Side-chain changes in a minibinder against an Acinetobacter Sel1 repeat protein

The target is a Sel1 repeat protein from Acinetobacter, possibly a single domain of it: MEIATKCAYEAEEYASEWGYIAQYDLAMTFRNLDIHHRAIYWLIIAARNGDPDAAKDINNLYGIDLKIQ

The starting binder is: MERLIVEHIVSREEGEKNLKLYEEVAEALKKMLKDQNLDIKVRVVPISEEESKVIFDITFEPSERLKEAVKKGNSSAIKELKKRIAFMAKLLLQ

Predicted structure:
Amino acid sequence: MEIATKCAYEAEEYASEWGYIAQYDLAMTFRNLDIHHRAIYWLIIAARNGDPDAAKDINNLYGIDLKIQ
Amino acid sequence: MERLIVEHIVSREEGEKNLKLYEEVAEALKKMLKDQNLDIKVRVVPISEEESKVIFDITFEPSERLKEAVKKGNSSAIKELKKRIAFMAKLLLQ
Repeated sequence: MEIATKCAYEAEEYASEWGYIAQYDLAMTFRNLDIHHRAIYWLIIAARNGDPDAAKDINNLYGIDLKIQ
Repeated sequence: MERLIVEHIVSREEGEKNLKLYEEVAEALKKMLKDQNLDIKVRVVPISEEESKVIFDITFEPSERLKEAVKKGNSSAIKELKKRIAFMAKLLLQ
């Protein structure tokens, strides 16, 4: 469990360069680890990069109404 | 069905000693990426007198989300996910 958390945080060092598919998957990794602040962060990044599911999931999973234009 | 192979070189002694550890790493990877429903076969194969190769033979069926992304023009979506899986597997195996 701690190793998974450490690896998730290590991946963040590179994830800004990824496409939105991988950024969304990283967000779900953090969500599966119950680290919701980081999950929300990467959902926002994925949504900014054009991921329609990330935009929906920010609201569906966390109740946040995000306007990204 | 999509498939990728992740390989990691270890000593012969480490390979023989640590199969259970590598299986635990595979389970951790499946948990971290549980939305992808990965299947992972773990093997340790000698490649010389001194070295063995740990092999994660990973398969998964693309999710509806992944298929939809490809359909809408994200032609690299599957490759991108495979790179993410391989990256995480290599981090866990270090």

All structures and shifts in binding here come from computation, not measurement.

Mutant 1. We begin with p.Leu66Phe and p.Leu91Val. Binder Leu66, in the second helix, rests on target Ile21, while Leu91, in the third, lies against target Cys7 and Glu10. The pair underperforms the starting sequence in silico, and no reliable pose emerges. Valine may be too short for its patch, but we cannot separate the two changes.

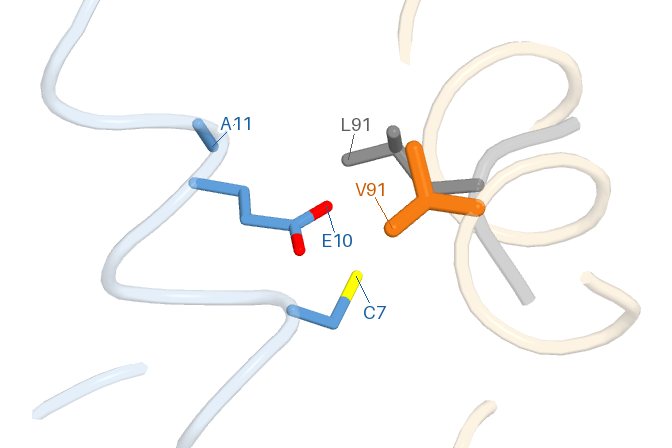
The p.Leu91Val change beside target Cys7, Glu10 and Ala11, with the old side chain gray, the new one orange and target residues blue. In every panel, a dashed line is a polar contact in that particular model; only those that persist from model to model count as bonds in the text.

Mutant 2. Next comes p.Asp35Met, in the first helix, where the aspartate touches target Met28. This mutant underperforms in silico, and its placement is uncertain. Pairing two methionines sounds reasonable, but the site may prefer a short polar group.

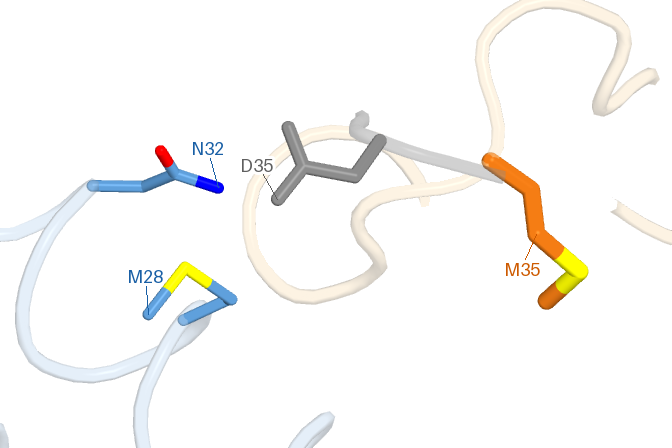
The p.Asp35Met change with target Met28 and Asn32.

Mutant 3. Now we combine p.Asp35Glu and p.Arg84Lys. Binder Asp35 contacts target Met28. Arg84, in the third helix, lies against target Trp18, Asp25 and Leu26, forms a salt bridge with Asp25, and hydrogen-bonds to its backbone and to Thr29. Although both charges are conserved, the mutant underperforms badly in silico, with no dependable pose. Lysine lacks arginine's broad, flat end, and glutamate may overreach; either could be responsible.

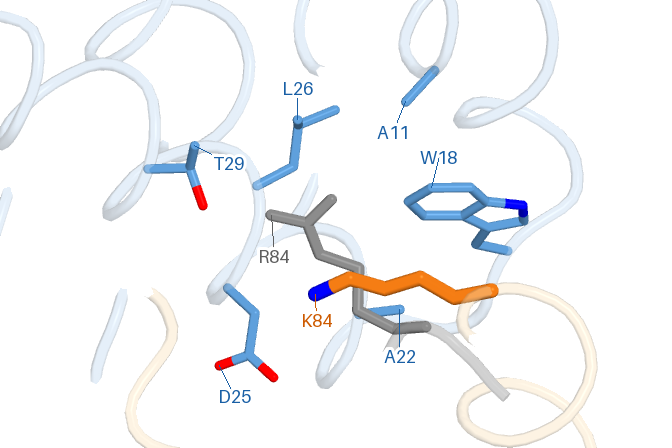
The p.Arg84Lys change among target Ala11, Trp18, Ala22, Asp25, Leu26 and Thr29.

Mutant 4. Consider p.Met32Thr. This first-helix methionine nestles against target Ala4 and Thr29, with a backbone hydrogen bond to the latter. In silico, threonine underperforms, and the model cannot confidently dock it. A short, partly polar side chain probably leaves this hydrophobic spot underfilled.

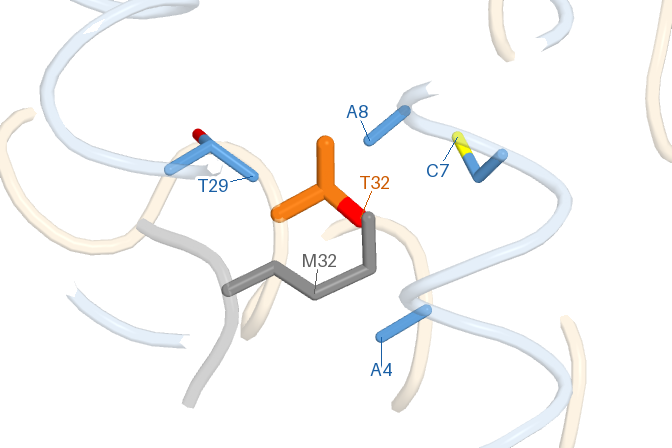
The p.Met32Thr change with target Ala4, Cys7, Ala8 and Thr29.

Mutant 5. With p.Arg65Glu we reverse a charge in the second helix. The arginine leans on target Tyr24 and Asp53 and forms salt bridges with Asp51 and Asp53. The mutant underperforms by a wide margin in silico. No trustworthy pose remains, most likely because attraction to the aspartates becomes repulsion.

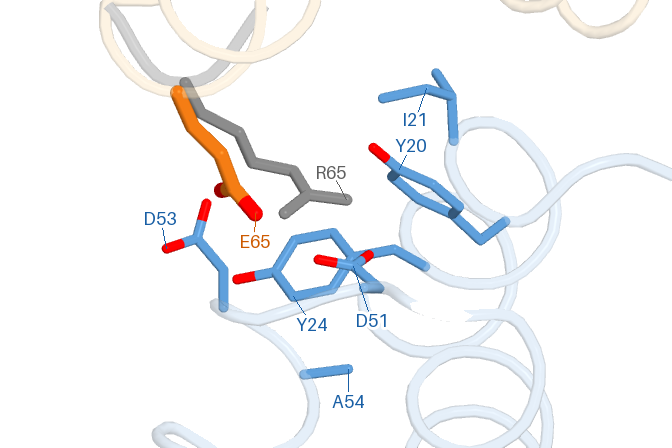
The p.Arg65Glu variant laid onto the earlier design's pose, with target Tyr20, Ile21, Tyr24, Asp51, Asp53 and Ala54.

Mutant 6. Take p.Ala89Leu, at a third-helix position with no consistent target contact. It greatly outperforms the starting design in silico and becomes the parent sequence. Leucine makes no steady contact either, yet the interface shifts. Binder Ala28, Lys31 and Met32 gain target Ile3, Leu33 and Cys7, respectively. Meanwhile, binder Gln36 loses its hydrogen bond to target Asp25, and binder Leu66 and Ala77 leave target Ile21. The effect seems indirect, perhaps through packing between the binder's own helices.

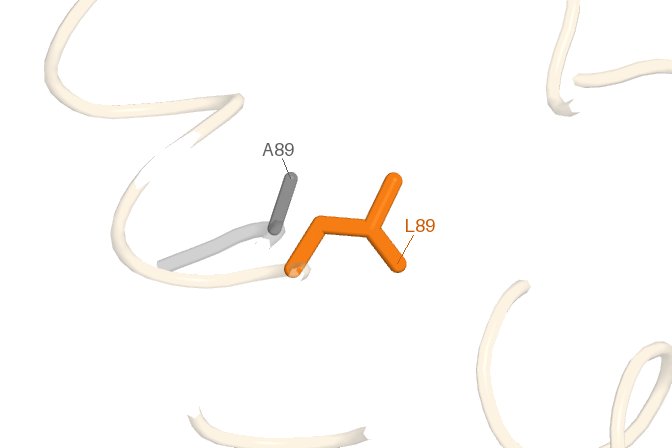
The p.Ala89Leu change, with no target residue close enough to draw.

Mutant 7. We turn to p.Leu92Val, near the end of the third helix, where leucine covers target Ile3 and Cys7. Here we see severe underperformance in silico. Valine touches the same residues, but binder Met32 loses its contact with target Ala8 and its backbone hydrogen bond to target Asn32. The smaller side chain may let the surrounding packing slip.

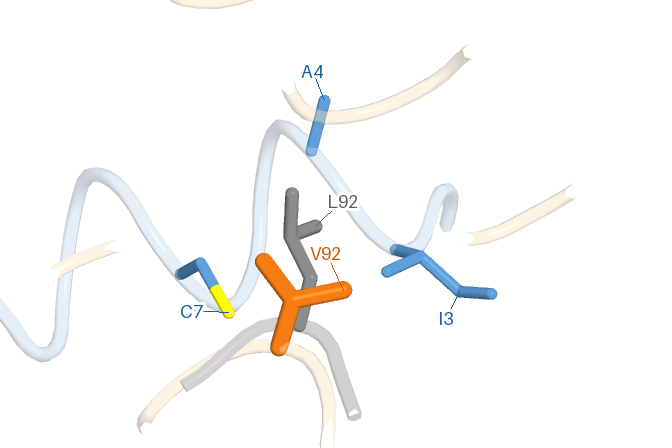
The p.Leu92Val change with target Ile3, Ala4 and Cys7.

Mutant 8. The change is p.Met32His. In the parent sequence, Met32 fits among target Ala4, Cys7, Ala8, Thr29 and Leu33, with backbone hydrogen bonds to Thr29 and Asn32. Histidine underperforms heavily in silico and yields no credible pose. Like threonine, it brings polarity to a mostly nonpolar pocket, and its rigid ring may fit poorly.

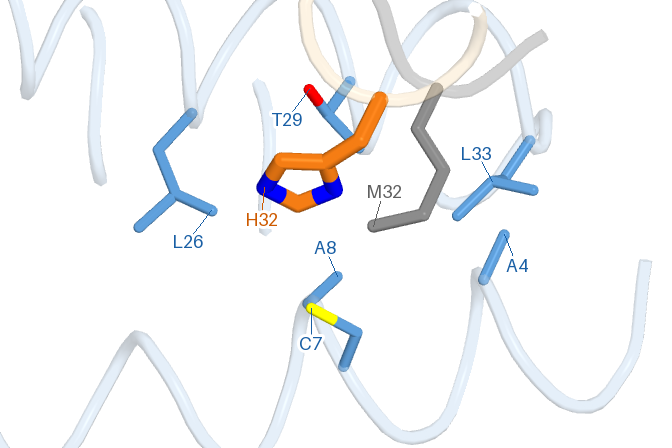
The p.Met32His change among target Ala4, Cys7, Ala8, Leu26, Thr29 and Leu33.

Mutant 9. In p.Val25Lys we replace a first-helix valine that only grazes target Ile3. This falls far short, underperforming the parent sequence in silico. Lysine also just brushes Ile3, but binder Ala28, Lys31 and Met32 lose the contacts they gained in mutant 6. Binder Leu66 and Ala77 return to target Ile21, and binder Glu80 reaches target Gly19. The charge may push the binder back toward its earlier seating.

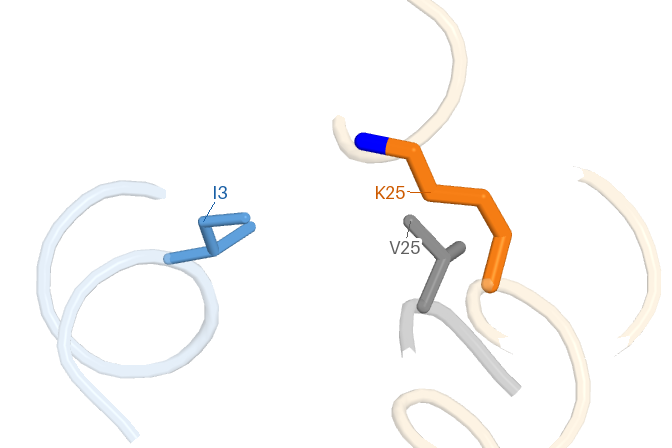
The p.Val25Lys change beside target Ile3.

Mutant 10. Now p.Met88Phe, in the third helix, where methionine sits on target Ala11. Phenylalanine outperforms it in silico, so this mutant becomes the parent sequence. The ring keeps Ala11 and adds target Cys7 and Trp18, although binder Met32 loses its backbone hydrogen bond to target Asn32. A broad aromatic side chain plausibly fills the space beside the small alanine more completely.

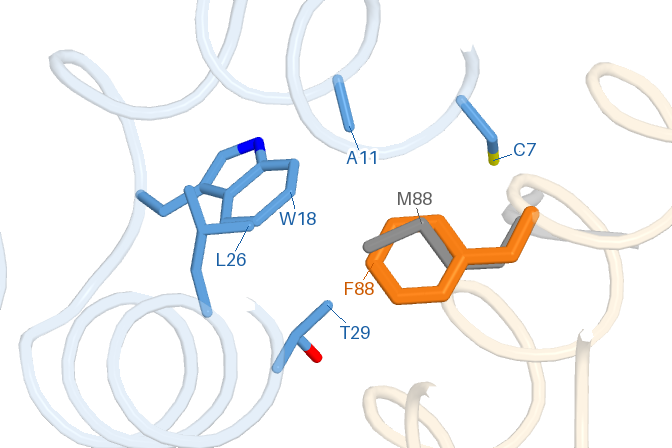
The p.Met88Phe change among target Cys7, Ala11, Trp18, Leu26 and Thr29.

Mutant 11. Then we have p.Gln36Asn, shortening a first-helix side chain that makes only glancing contact with target Asp25. In silico, the mutant underperforms sharply. Asparagine has no steady target contact, but so small a loss does not explain so large an effect.

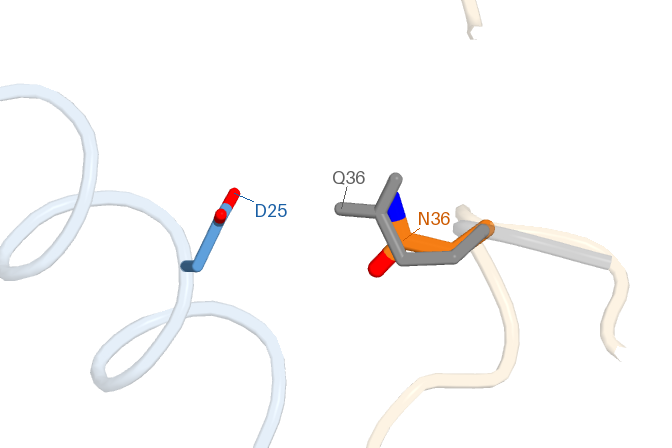
The p.Gln36Asn change beside target Asp25.

Mutant 12. We pair p.Leu33Lys with p.Leu66Phe. Binder Leu33, in the first helix, skims target Thr29, and Leu66 now has no stable target contact. Together they outperform the parent sequence in silico, and both are carried forward. Lys33 forms a salt bridge with target Asp25 and a hydrogen bond to Thr29, while Phe66 settles on target Ile21 and Tyr24. Binder Asp35 and the Met32 backbone gain hydrogen bonds to target Asn32, and binder Arg65 gains packing against target Asp53. In exchange, binder Arg84 loses its salt bridge to target Asp25, Met32 its bond to target Thr29, and Phe88 its contact with target Cys7. Both new side chains look suited to their neighbors, but neither earns the credit alone, and Phe66 also appeared in the underperforming mutant 1.

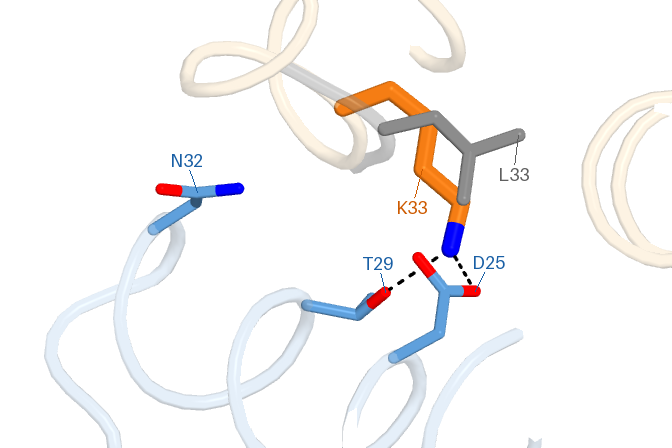
The p.Leu33Lys change with target Asp25, Thr29 and Asn32.

Mutant 13. Next is p.Arg84Tyr, where the arginine now lies against target Trp18, Ala22 and Asp25. The mutant roughly matches the parent sequence in silico and is not kept. Tyrosine retains Trp18 and Ala22, and binder Phe66 picks up target Asp25. Near target Asp53, binder Lys72 gains a salt bridge while Glu68 brings a like charge close. Binder Glu80 and Phe88 lose target Ala22 and Thr29, respectively. With Lys33 pairing with the target's Asp25, a flat packing surface may be enough at position 84.

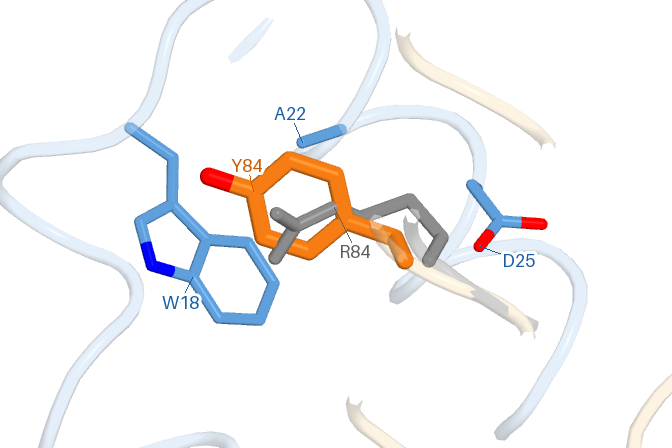
The p.Arg84Tyr change with target Trp18, Ala22 and Asp25.

Mutant 14. With p.Lys34Arg we alter a first-helix residue that touches target Asn32. The two sequences perform about equally in silico, so lysine stays. Arginine keeps the contact and adds a hydrogen bond to the Asn32 backbone, which may simply replace one made with water.

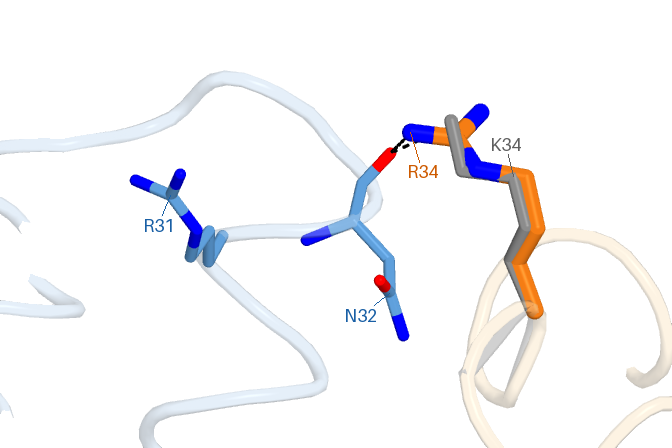
The p.Lys34Arg change with target Arg31 and Asn32.

Mutant 15. We combine p.Lys31Glu and p.Met32Leu in the first helix. Binder Lys31 touches target Leu33, while Met32 occupies the pocket of target Ala4, Cys7, Ala8, Thr29 and Leu33, its backbone bonded to Asn32. The result is level with the parent sequence in silico, and neither change is adopted. Glu31 keeps target Leu33 and adds Met1; Leu32 gives up target Ala8 and Leu33 but retains the rest. Leucine probably preserves the hydrophobic filling that threonine and histidine do not, though the two changes could offset each other.

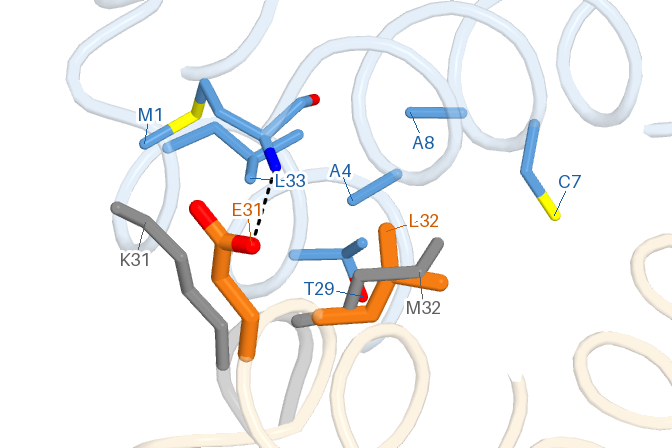
The p.Met32Leu and p.Lys31Glu changes with target Met1, Ala4, Cys7, Ala8, Thr29 and Leu33.

Mutant 16. Consider p.Leu92Ile, at the leucine covering target Ile3 and Cys7. It neither outperforms nor underperforms appreciably in silico, and the parent sequence stands. Isoleucine keeps both contacts, while binder Phe88 loses target Thr29. Since isoleucine branches like valine but is as large as leucine, volume seems to matter more here than branching.

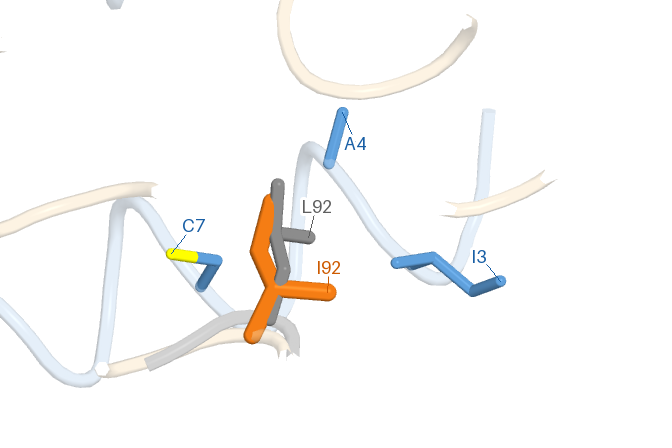
The p.Leu92Ile change with target Ile3, Ala4 and Cys7.

The best design is mutant 12, carrying p.Leu33Lys, p.Leu66Phe, p.Met88Phe and p.Ala89Leu. It far outperforms the start in silico, with a confidently predicted interface. Its sequence is: MERLIVEHIVSREEGEKNLKLYEEVAEALKKMKKDQNLDIKVRVVPISEEESKVIFDITFEPSERFKEAVKKGNSSAIKELKKRIAFFLKLLLQ

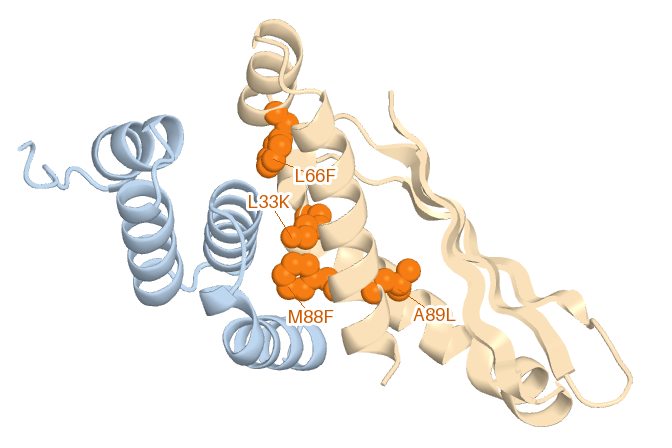
The whole final complex, with the target pale blue, the binder pale orange and side chains that differ from the start as orange spheres.

So what does this target want? The predictions favor hydrophobic cover for its first helix: methionine, or perhaps leucine, at binder position 32, phenylalanine at 88, and leucine or isoleucine at 92. Binder Phe87 and Leu91 extend that cover around target Ala11, although neither is tested alone. Leucine at 89 is strongly favored, apparently as support from behind the interface.

The models also favor positive charge facing the target's aspartates: binder Arg65 at Asp51 and Asp53, and binder Lys33 at Asp25. The latter is favored in combination with binder Phe66, which covers target Ile21 and Tyr24. In that setting, position 84 accepts arginine or tyrosine against target Trp18. Around target Asn32, binder position 34 takes lysine or arginine, and the short Asp35 supplies a hydrogen bond.

The predictions argue against an acid at binder position 65, polar side chains at 32, methionine at 35 and valine at 92. They also discourage lysine at 25 and asparagine at 36, even though those positions scarcely reach the target.